The target is a polyketide cyclase from Actinomycetes.

Target sequence: MIRATARSAAQPELLWRLASDVEHWGDRLPTVDSVRPLDGASHGGPTCAGSRFEVRQPGLPRAVWEVTEWREGRTFTWVSTTPGVRSTATHTVAADGAGSRLELSLEWTGALAWALRLAIGRKAQGMVETEAETFARLAEQA

Starting minibinder sequence: DEDEDDEYDEDLREFLRMIARGIRRVRRRRDESDRGRIARAVATLRRFVKDPRLLEEFLASLED

Folding the sequences together gives this model.
């Protein structure tokens, strides 16, 4: 299990709005080149369970992620499947004192998960930490 | 269409390179207890990877 947490002085609602707007991650995160909606529900359609996205990240193969849980203002989970590996990532926003925090997790399961962890586990941990910190700082500047 | 298939093949090739890197790290340790999970990993990929060229590239890369 890869995890990262970042605190923000911003209110939870603003942090959520930035972190949950996955289509615009390419403009916000150094760890994401682009995120493209796949199911014809482009701009303006609400993200929900079943929403699918093509995600491109530096040094990683293109991946399709499907939202499996969406709790507006609170958390979302999405899943990507490759041969022998299921990748599950969760993004959660909570109140934290006078501000907020973003909690991220990434888990690999399946027959090949151990090989993927050995190959890119450290890179993935660094990317998840960067994602959390970047959103936390962006929210403070809005 | 054919552009979509080509891009899928390149994505799969990159994924297989990552997996091979992980397997090679375990094989270099020469720990007998890892032979079973390596064999199962290879068997899993034989089931999912239908393109014989990609599978052969993957299998060859394990010998590095």
């Amino acid at each position: 299990m890869i995890r990262a947490t970042a605190r923000s002085a911003a209110q939870p609602e603003l942090l959520w709005r930035l972190a949950s707007d996955v289509e615009h991650w390419g403009d916000r995160l150094p760890t994401v080149d682009s995120v493209r909606p796949l199911d014809g529900a482009s701009h303006g359609g609400p993200t929900c369970a079943g929403s699918r996205f093509e995600v491109r990240q530096p040094g990683l193969p293109r991946a399709v992620w499907e939202v499996t849980e969406w709790r507006e203002g609170r958390t979302f989970t999405w899943v990507s499947t490759t041969p022998g590996v299921r990748s599950t990532a969760t993004h959660t926003v909570a109140a934290d004192g006078a501000g907020s925090r973003l909690e991220l997790s990434l888990e690999w399961t399946g027959a090949l998960a151990w090989a993927l962890r050995l190959a890119i586990g450290r890179k993935a941990q660094g990317m998840v930490e960067t994602e959390a910190e970047t959103f936390a700082r962006l929210a403070e500047q809005a | 269409d054919e552009d979509e298939d080509d891009e899928y093949d390149e994505d799969l090739r990159e994924f297989l390179r990552m997996i091979a890197r992980g397997i090679r790290r375990v094989r270099r340790r020469r720990d007998e207890s890892d032979r079973g999970r390596i064999a199962r990993a290879v068997a899993t990929l034989r089931r999912f990877v239908k393109d014989p060229r990609l599978l052969e590239e993957f299998l060859a890369s394990l010998e590095d």

All structures here are computational predictions, and every effect is calculated from the modelled interface rather than measured.

## Trial 1: E7D and I19L

In the starting design, our first incumbent, E7 forms salt bridges with target R56 and R62, while I19 rests against target L112, A115 and L116. Together, E7D and I19L are predicted to be neutral, so the incumbent stays. The shorter aspartate keeps only the R62 bridge, and leucine meets the same hydrophobic partners as isoleucine. Binder I38 also loses target W114, suggesting that the interface can absorb small losses.

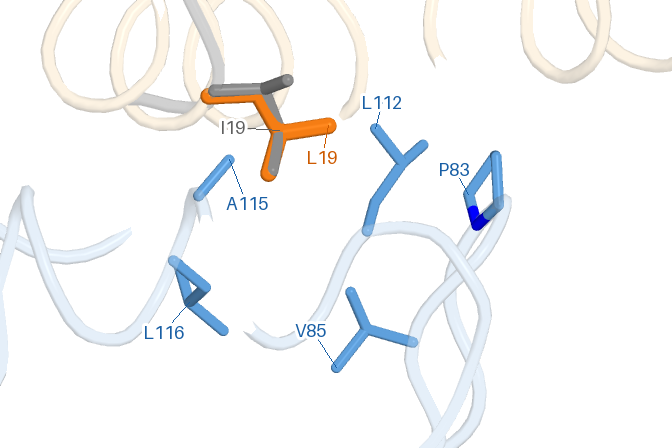
I19L beside target L112, A115 and L116, with the old side chain gray, the new one orange and target residues blue. Throughout, dashed lines are the polar contacts of just the one model drawn; the text goes by what most predictions agree on, which may be fewer bonds.

## Trial 2: I23V and A41R

I23V trims a side chain touching target W114, and A41R puts a long, charged one where alanine meets target L112. The pair is predicted to be strongly deleterious. The binder can no longer be placed reliably. Arginine plausibly fits poorly in that hydrophobic spot, though its effect cannot be separated from the valine's.

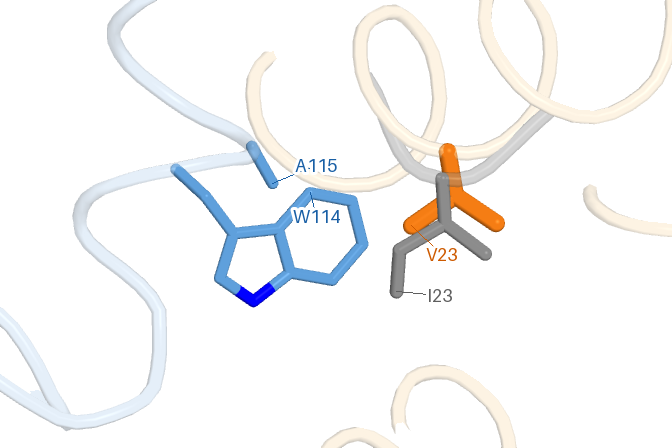
I23V near target W114 and A115.

## Trial 3: E7Q and M18F

E7Q removes the charge that pairs with target R56 and R62, and M18F replaces a methionine lying against target P61, L116 and I120. This combination is predicted to be deleterious. F18 adds target L60, but the binder shifts, Q7 finds no stable partner, and binder D11 loses its hydrogen bond to the target R62 backbone. The polar losses may outweigh whatever the ring offers.

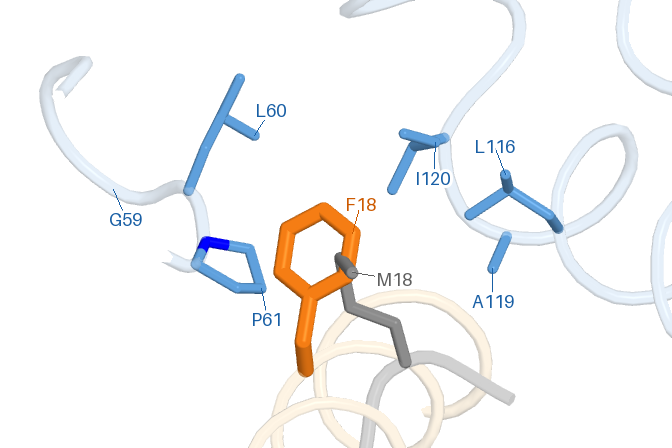
M18F among target L60, P61, L116 and I120.

## Trial 4: E7D, R25K, R37H and I38L

E7D, facing the two target arginines, returns with R25K, R37H and I38L. Binder R25 hydrogen-bonds to the backbone of target L118, while R37 and I38 lean on target W114. The set is predicted to be highly deleterious. K25 keeps the hydrogen bond and H37 keeps W114, but D7 only grazes target R62, and L38 hardly reaches W114. Loosening both regions at once may be the cause.

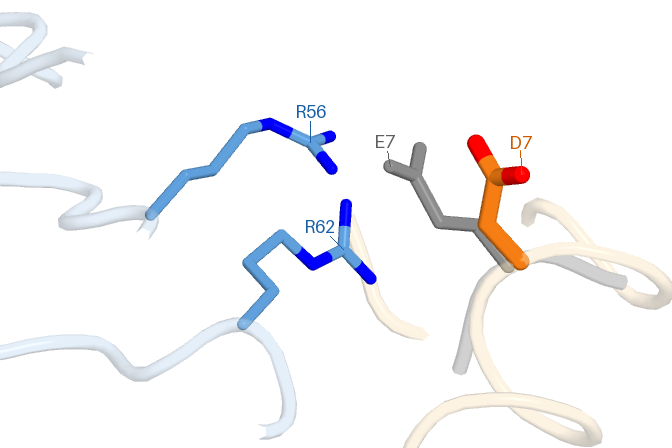
E7D opposite target R56 and R62.

## Trial 5: R21I and A41F

Binder R21 lies against target A119, and A41 against target L112. Introducing R21I and A41F is predicted to be severely deleterious, and no dependable arrangement of the complex emerges. As in trial 2, a bulky residue at binder position 41 may lack room, although R21I could also contribute.

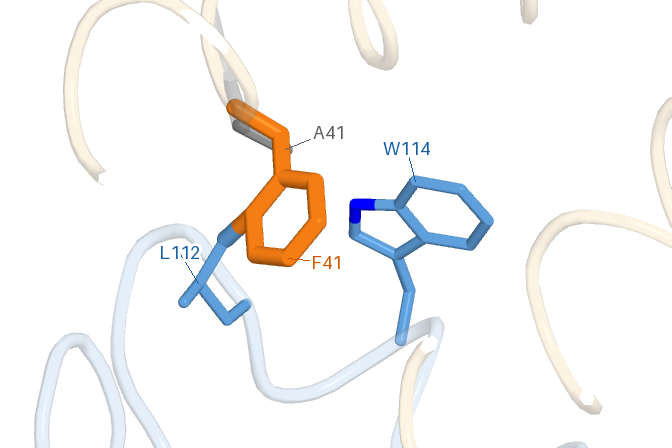
A41F beside target L112 and W114.

## Trial 6: D11I and V26L

D11I removes an aspartate that holds target R62 through both a salt bridge and a backbone hydrogen bond. V26L enlarges a residue touching target W114. The result is predicted to be deleterious. The binder moves, with I11 now against target T82 and P83 and L26 against target L118, and binder E7 loses its bridge to target R56. Isoleucine cannot reproduce the aspartate's polar interactions, which is a likely cost.

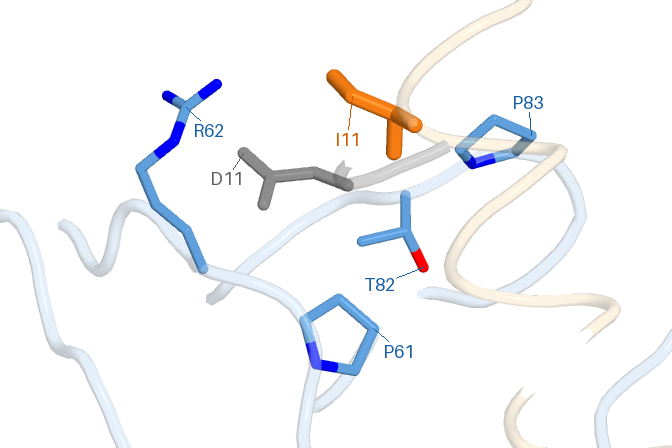
D11I with target P61, R62, T82 and P83.

## Trial 7: F15H and D64Q

F15H changes the ring that sits on target T82, P83 and V85, while D64Q alters the binder's last residue, which has no lasting target contact. These replacements are predicted to be beneficial, and both pass into the new incumbent.

H15 touches target P61 and T82 in a shifted pose. Binder Y8 and D11 gain target P83, and I19 gains target A119, although the salt bridge to target R56 and the hydrogen bond to target R62 go. A smaller, more polar ring may suit this proline-lined surface. Its location makes F15H the likelier contributor, but it is not tested alone.

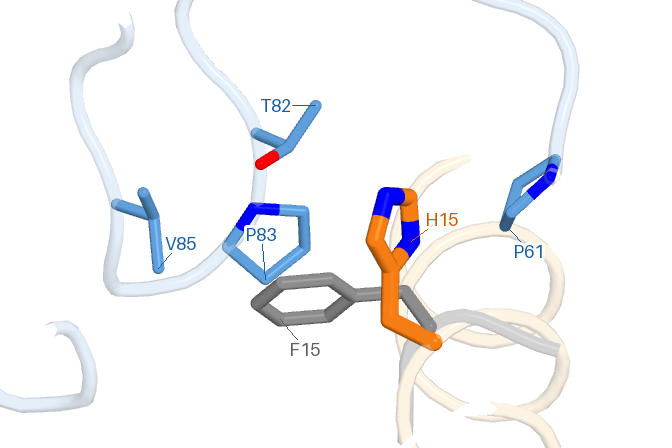
F15H among target P61, T82, P83 and V85.

## Trial 8: H15W and R37A

In the new incumbent, H15 touches target P61 and T82, and R37 lies across target W114 and L118. H15W with R37A is predicted to be strongly deleterious. W15 takes up target T82, P83 and V85, A37 retains only W114, and the binder shifts, giving up the contacts that Y8, D11 and I19 just gained. The larger ring, the shortened side chain at 37, or both may disfavor the incumbent's pose.

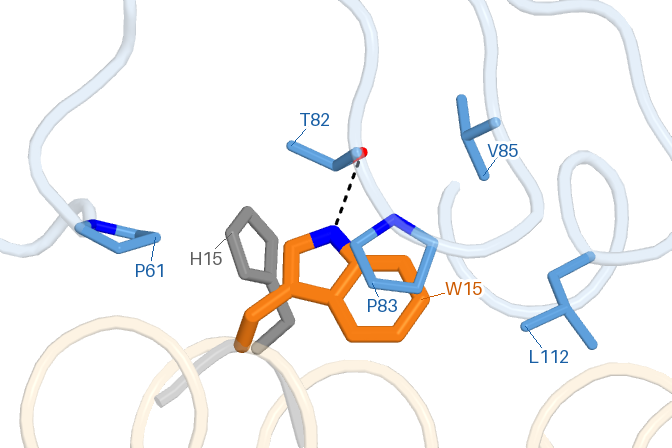
H15W with target P61, T82, P83, V85 and L112.

## Trial 9: G22F and R40Y

G22F adds a ring where glycine just brushes target A119, and R40Y replaces an arginine resting on target W114. The two are predicted to be markedly deleterious. With no trustworthy pose, there are no new contacts to read. Glycine may let the binder's first helix approach the target closely, leaving no space for phenylalanine.

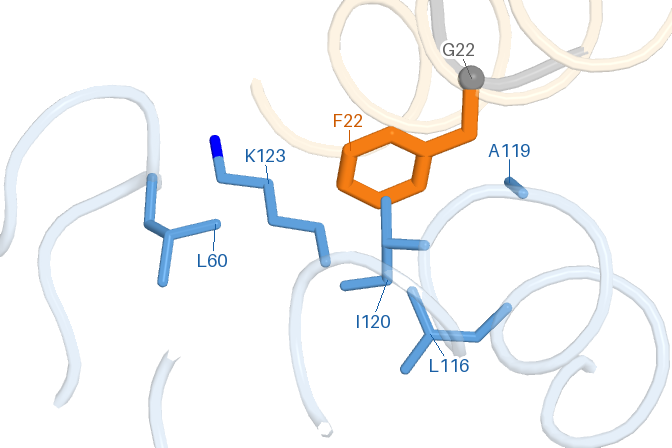
G22F superimposed on the incumbent's pose, near target L116, A119 and I120.

## Trial 10: R37M and A41V

Binder R37 contacts target W114 and L118, and A41 now faces target A115. Making R37M and A41V is predicted to be strongly deleterious. M37 keeps only W114, V41 meets target L112, and the binder shifts, so Y8 and D11 lose target P83 and H15 loses target P61. Even valine may be too large at position 41, though the methionine could share responsibility.

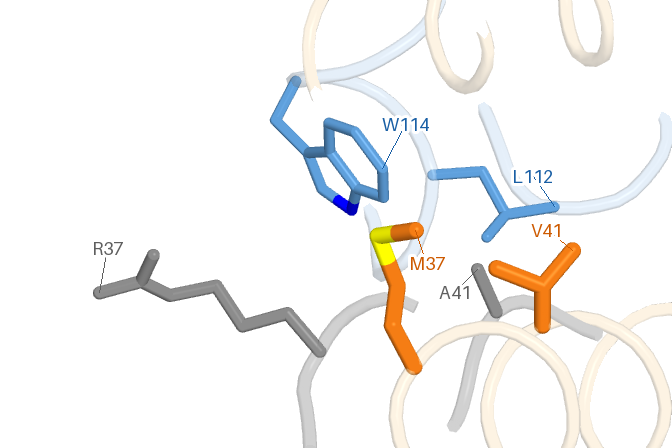
A41V and R37M by target L112 and W114, with the incumbent binder superimposed on the new pose.

## Trial 11: M18F, R25I, L45V and F48L

On the binder's first helix, M18F replaces a residue touching target P61 and I120, and R25I removes a hydrogen bond to the target A119 backbone. On the second, L45V shortens a contact with target L112, and F48L replaces a ring spanning target P83, G84, A111 and L112. The set is predicted to be beneficial, and all four join the incumbent.

F18 reaches target L60, P61, L116 and I120, I25 sits on L118, V45 keeps L112, and L48 keeps P83. The pose adjusts, restoring binder E7's bridge to target R56 and D11's hydrogen bond to target R62. Binder H15 leaves target P61 and hydrogen-bonds to the target P83 backbone. Since M18F also appears in the deleterious trial 3, context seems to matter: perhaps the smaller second-helix residues let the ring settle with the polar contacts intact.

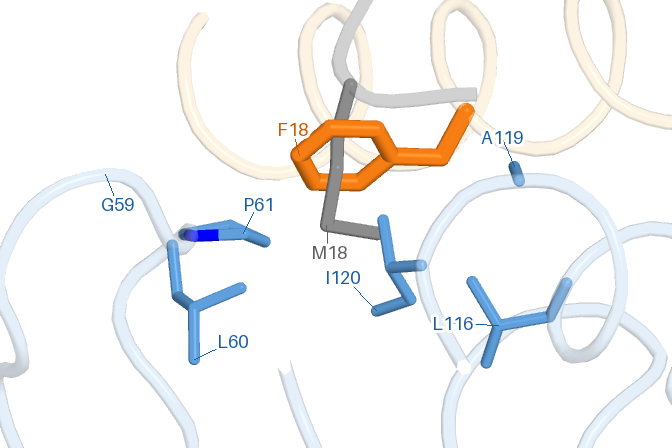
M18F surrounded by target L60, P61, L116 and I120.

## Trial 12: I19T, R21E, R29L and T44I

I19T puts a hydroxyl where isoleucine meets target L112, A115 and L116, and R21E reverses a charge beside target A119. R29L changes a residue skimming target L118, and T44I one resting on L112. Collectively they are predicted to be severely deleterious, leaving the binder's position uncertain. Added polarity in the hydrophobic patch is a reasonable suspect, but no replacement is isolated.

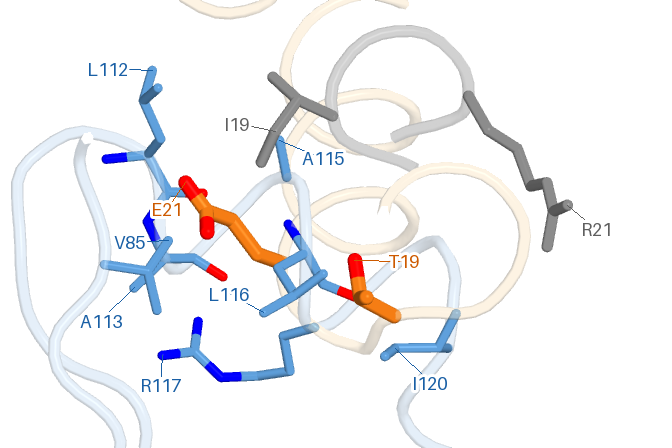
I19T and R21E overlaid on the incumbent's pose, with target L112, A115, L116 and I120.

## Trial 13: R21A and I25V

R21A and I25V shorten side chains that touch target A119 and L118, respectively. The change is predicted to be neutral, and the incumbent stands. Both new residues make only glancing contact with those partners, so close packing here appears dispensable.

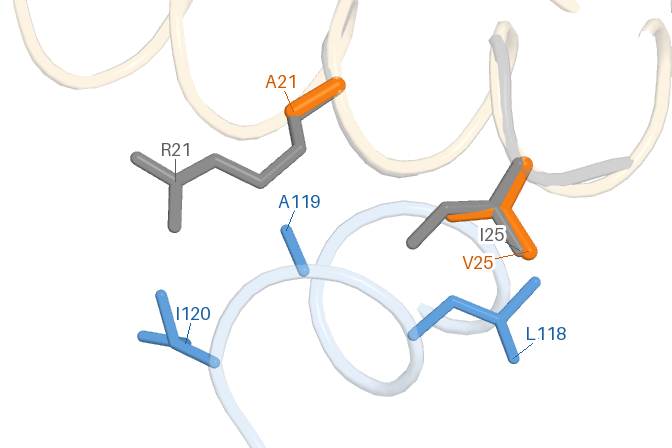
R21A and I25V alongside target L118, A119 and I120.

## Trial 14: E7Q and V26L

Binder E7 again bridges target R56 and R62, and V26 touches target W114. E7Q with V26L is predicted to be essentially neutral and is not kept. Q7 rests on R62 without salt bridges, and L26 spans target W114 and L118. Binder F18 trades target L116 for A119, and D11 loses its hydrogen bond to R62. Extra packing may offset the polar losses, or those losses may cost little here.

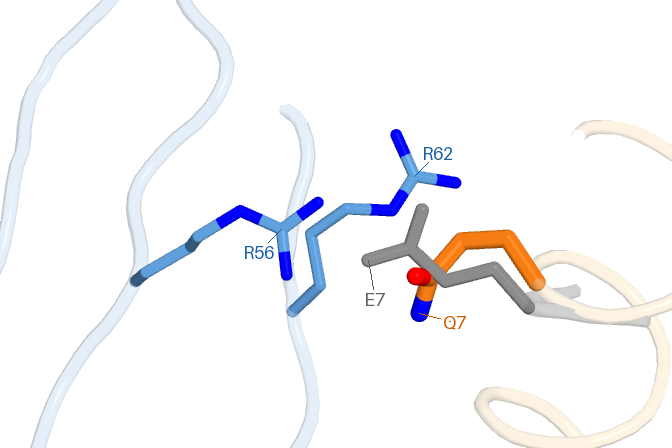
E7Q facing target R56 and R62.

## Trial 15: E7Q and R37M

E7Q, at the same target arginines, now accompanies R37M, where arginine lies on target W114. This pair too is predicted to be neutral, leaving the incumbent in place. Q7 still touches target R62, and M37 still touches W114. In this background, neither charge seems essential as long as the side chains stay in contact.

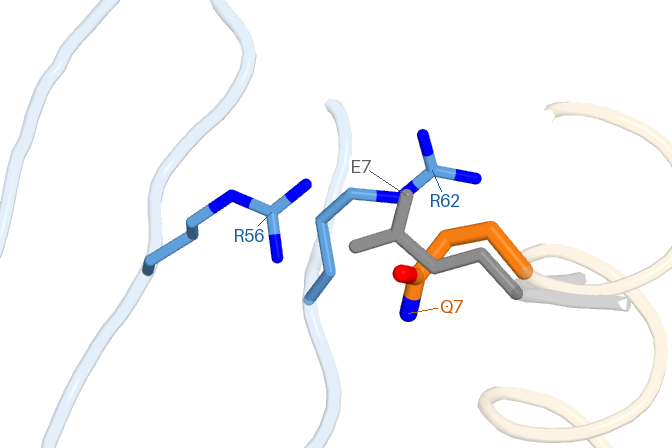
E7Q next to target R56 and R62.

## Trial 16: F18E and G22F

F18E puts a carboxylate where the ring meets target L60, P61, L116 and I120. G22F replaces a glycine lightly touching target W114, A115, L118 and A119. The variant is predicted to be strongly deleterious and has no reliable pose. Burying a charge and crowding a close approach are both plausible causes, and the latter would fit trial 9.

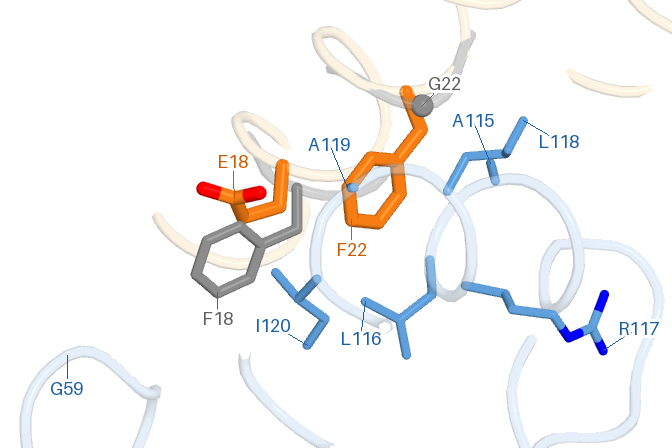
F18E and G22F overlaid on the incumbent's pose, with target A115, L116, L118, A119 and I120.

## Trial 17: Y8W and R29I

Binder Y8 only brushes target R62, as R29 does target L118. Y8W and R29I are predicted to be highly deleterious together. W8 lies against target R62 and V64, while I29 has no persistent partner. These contacts do not explain so large a decline.

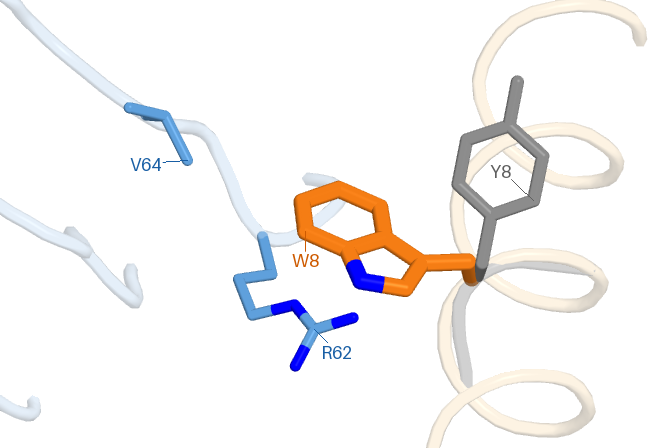
Y8W near target R62 and V64.

## Trial 18: V26L and R37Q

V26L and R37Q both replace residues that contact target W114. Their joint effect is predicted to be neutral, so neither is carried forward. Both keep W114, and L26 adds target L118. The tryptophan apparently accepts various neighbors, and the added contact brings no evident net gain.

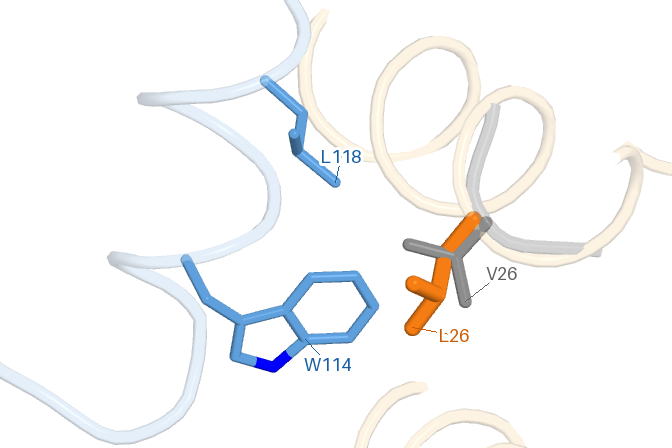
V26L beside target W114 and L118.

## Trial 19: E14I, H15L, D34G and G36R

E14I changes a residue on target P61, and H15L replaces the histidine that touches target T82, P83 and V85 and hydrogen-bonds to the P83 backbone. D34G and G36R fall at positions without stable target contacts. The set is predicted to be neutral, and the incumbent remains. I14 keeps P61, L15 only skims target P61, T82, P83 and L116, and the other two stay unengaged. The histidine's hydrogen bond may be dispensable, or the other replacements may compensate.

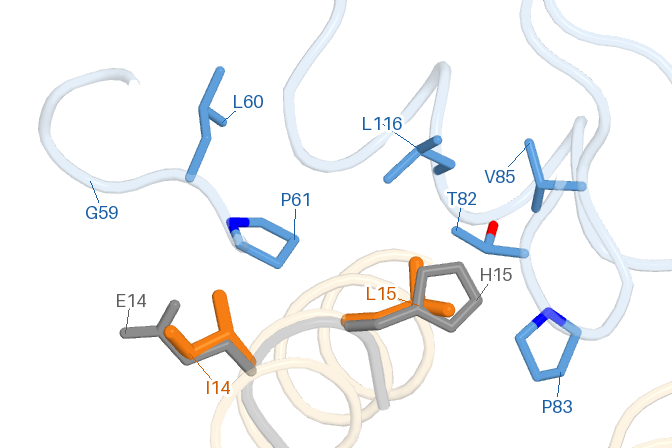
H15L and E14I with target P61, T82, P83, V85 and L116.

## The final design and what the target favors

The best design comes from trial 11. It carries F15H, M18F, R25I, L45V, F48L and D64Q, which together are predicted to be strongly beneficial relative to the start, with a confidently modelled interface.

Final sequence: DEDEDDEYDEDLREHLRFIARGIRIVRRRRDESDRGRIARAVATVRRLVKDPRLLEEFLASLEQ

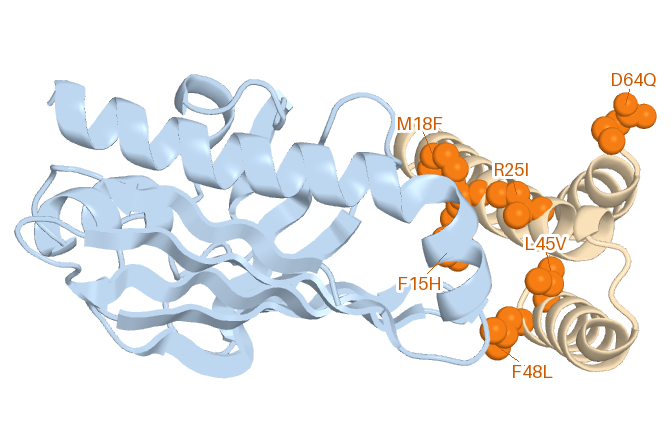
The final complex, with the target pale blue, the binder pale orange and side chains that differ from the start as orange spheres.

The predictions favor a binder whose first helix lays hydrophobic side chains along the target. F18 spans target L60, P61, L116 and I120, while isoleucine or leucine at 19 covers target L112, A115 and L116. Binder I23, V26 and a fairly long residue at 37 gather around target W114. On the second helix, the modestly sized V45 and L48 meet target L112 and P83, though they are supported only as a group with F18 and I25.

At the polar end, the models favor keeping binder D11 against target R62. E7 adds salt bridges, but glutamine is tolerated there in the final background. At binder position 15, beside target T82 and P83, histidine is favored, with leucine acceptable in one combination. Positions 21 and 25 tolerate shorter side chains.

The predictions argue against enlarging binder G22 or A41, placing tryptophan at 8 or 15, and putting charged or polar residues at 18 or 19. Each warning comes from combined replacements, but together they suggest that this target wants hydrophobic cover at the center, an acid for its R62, and small residues where the helices come close.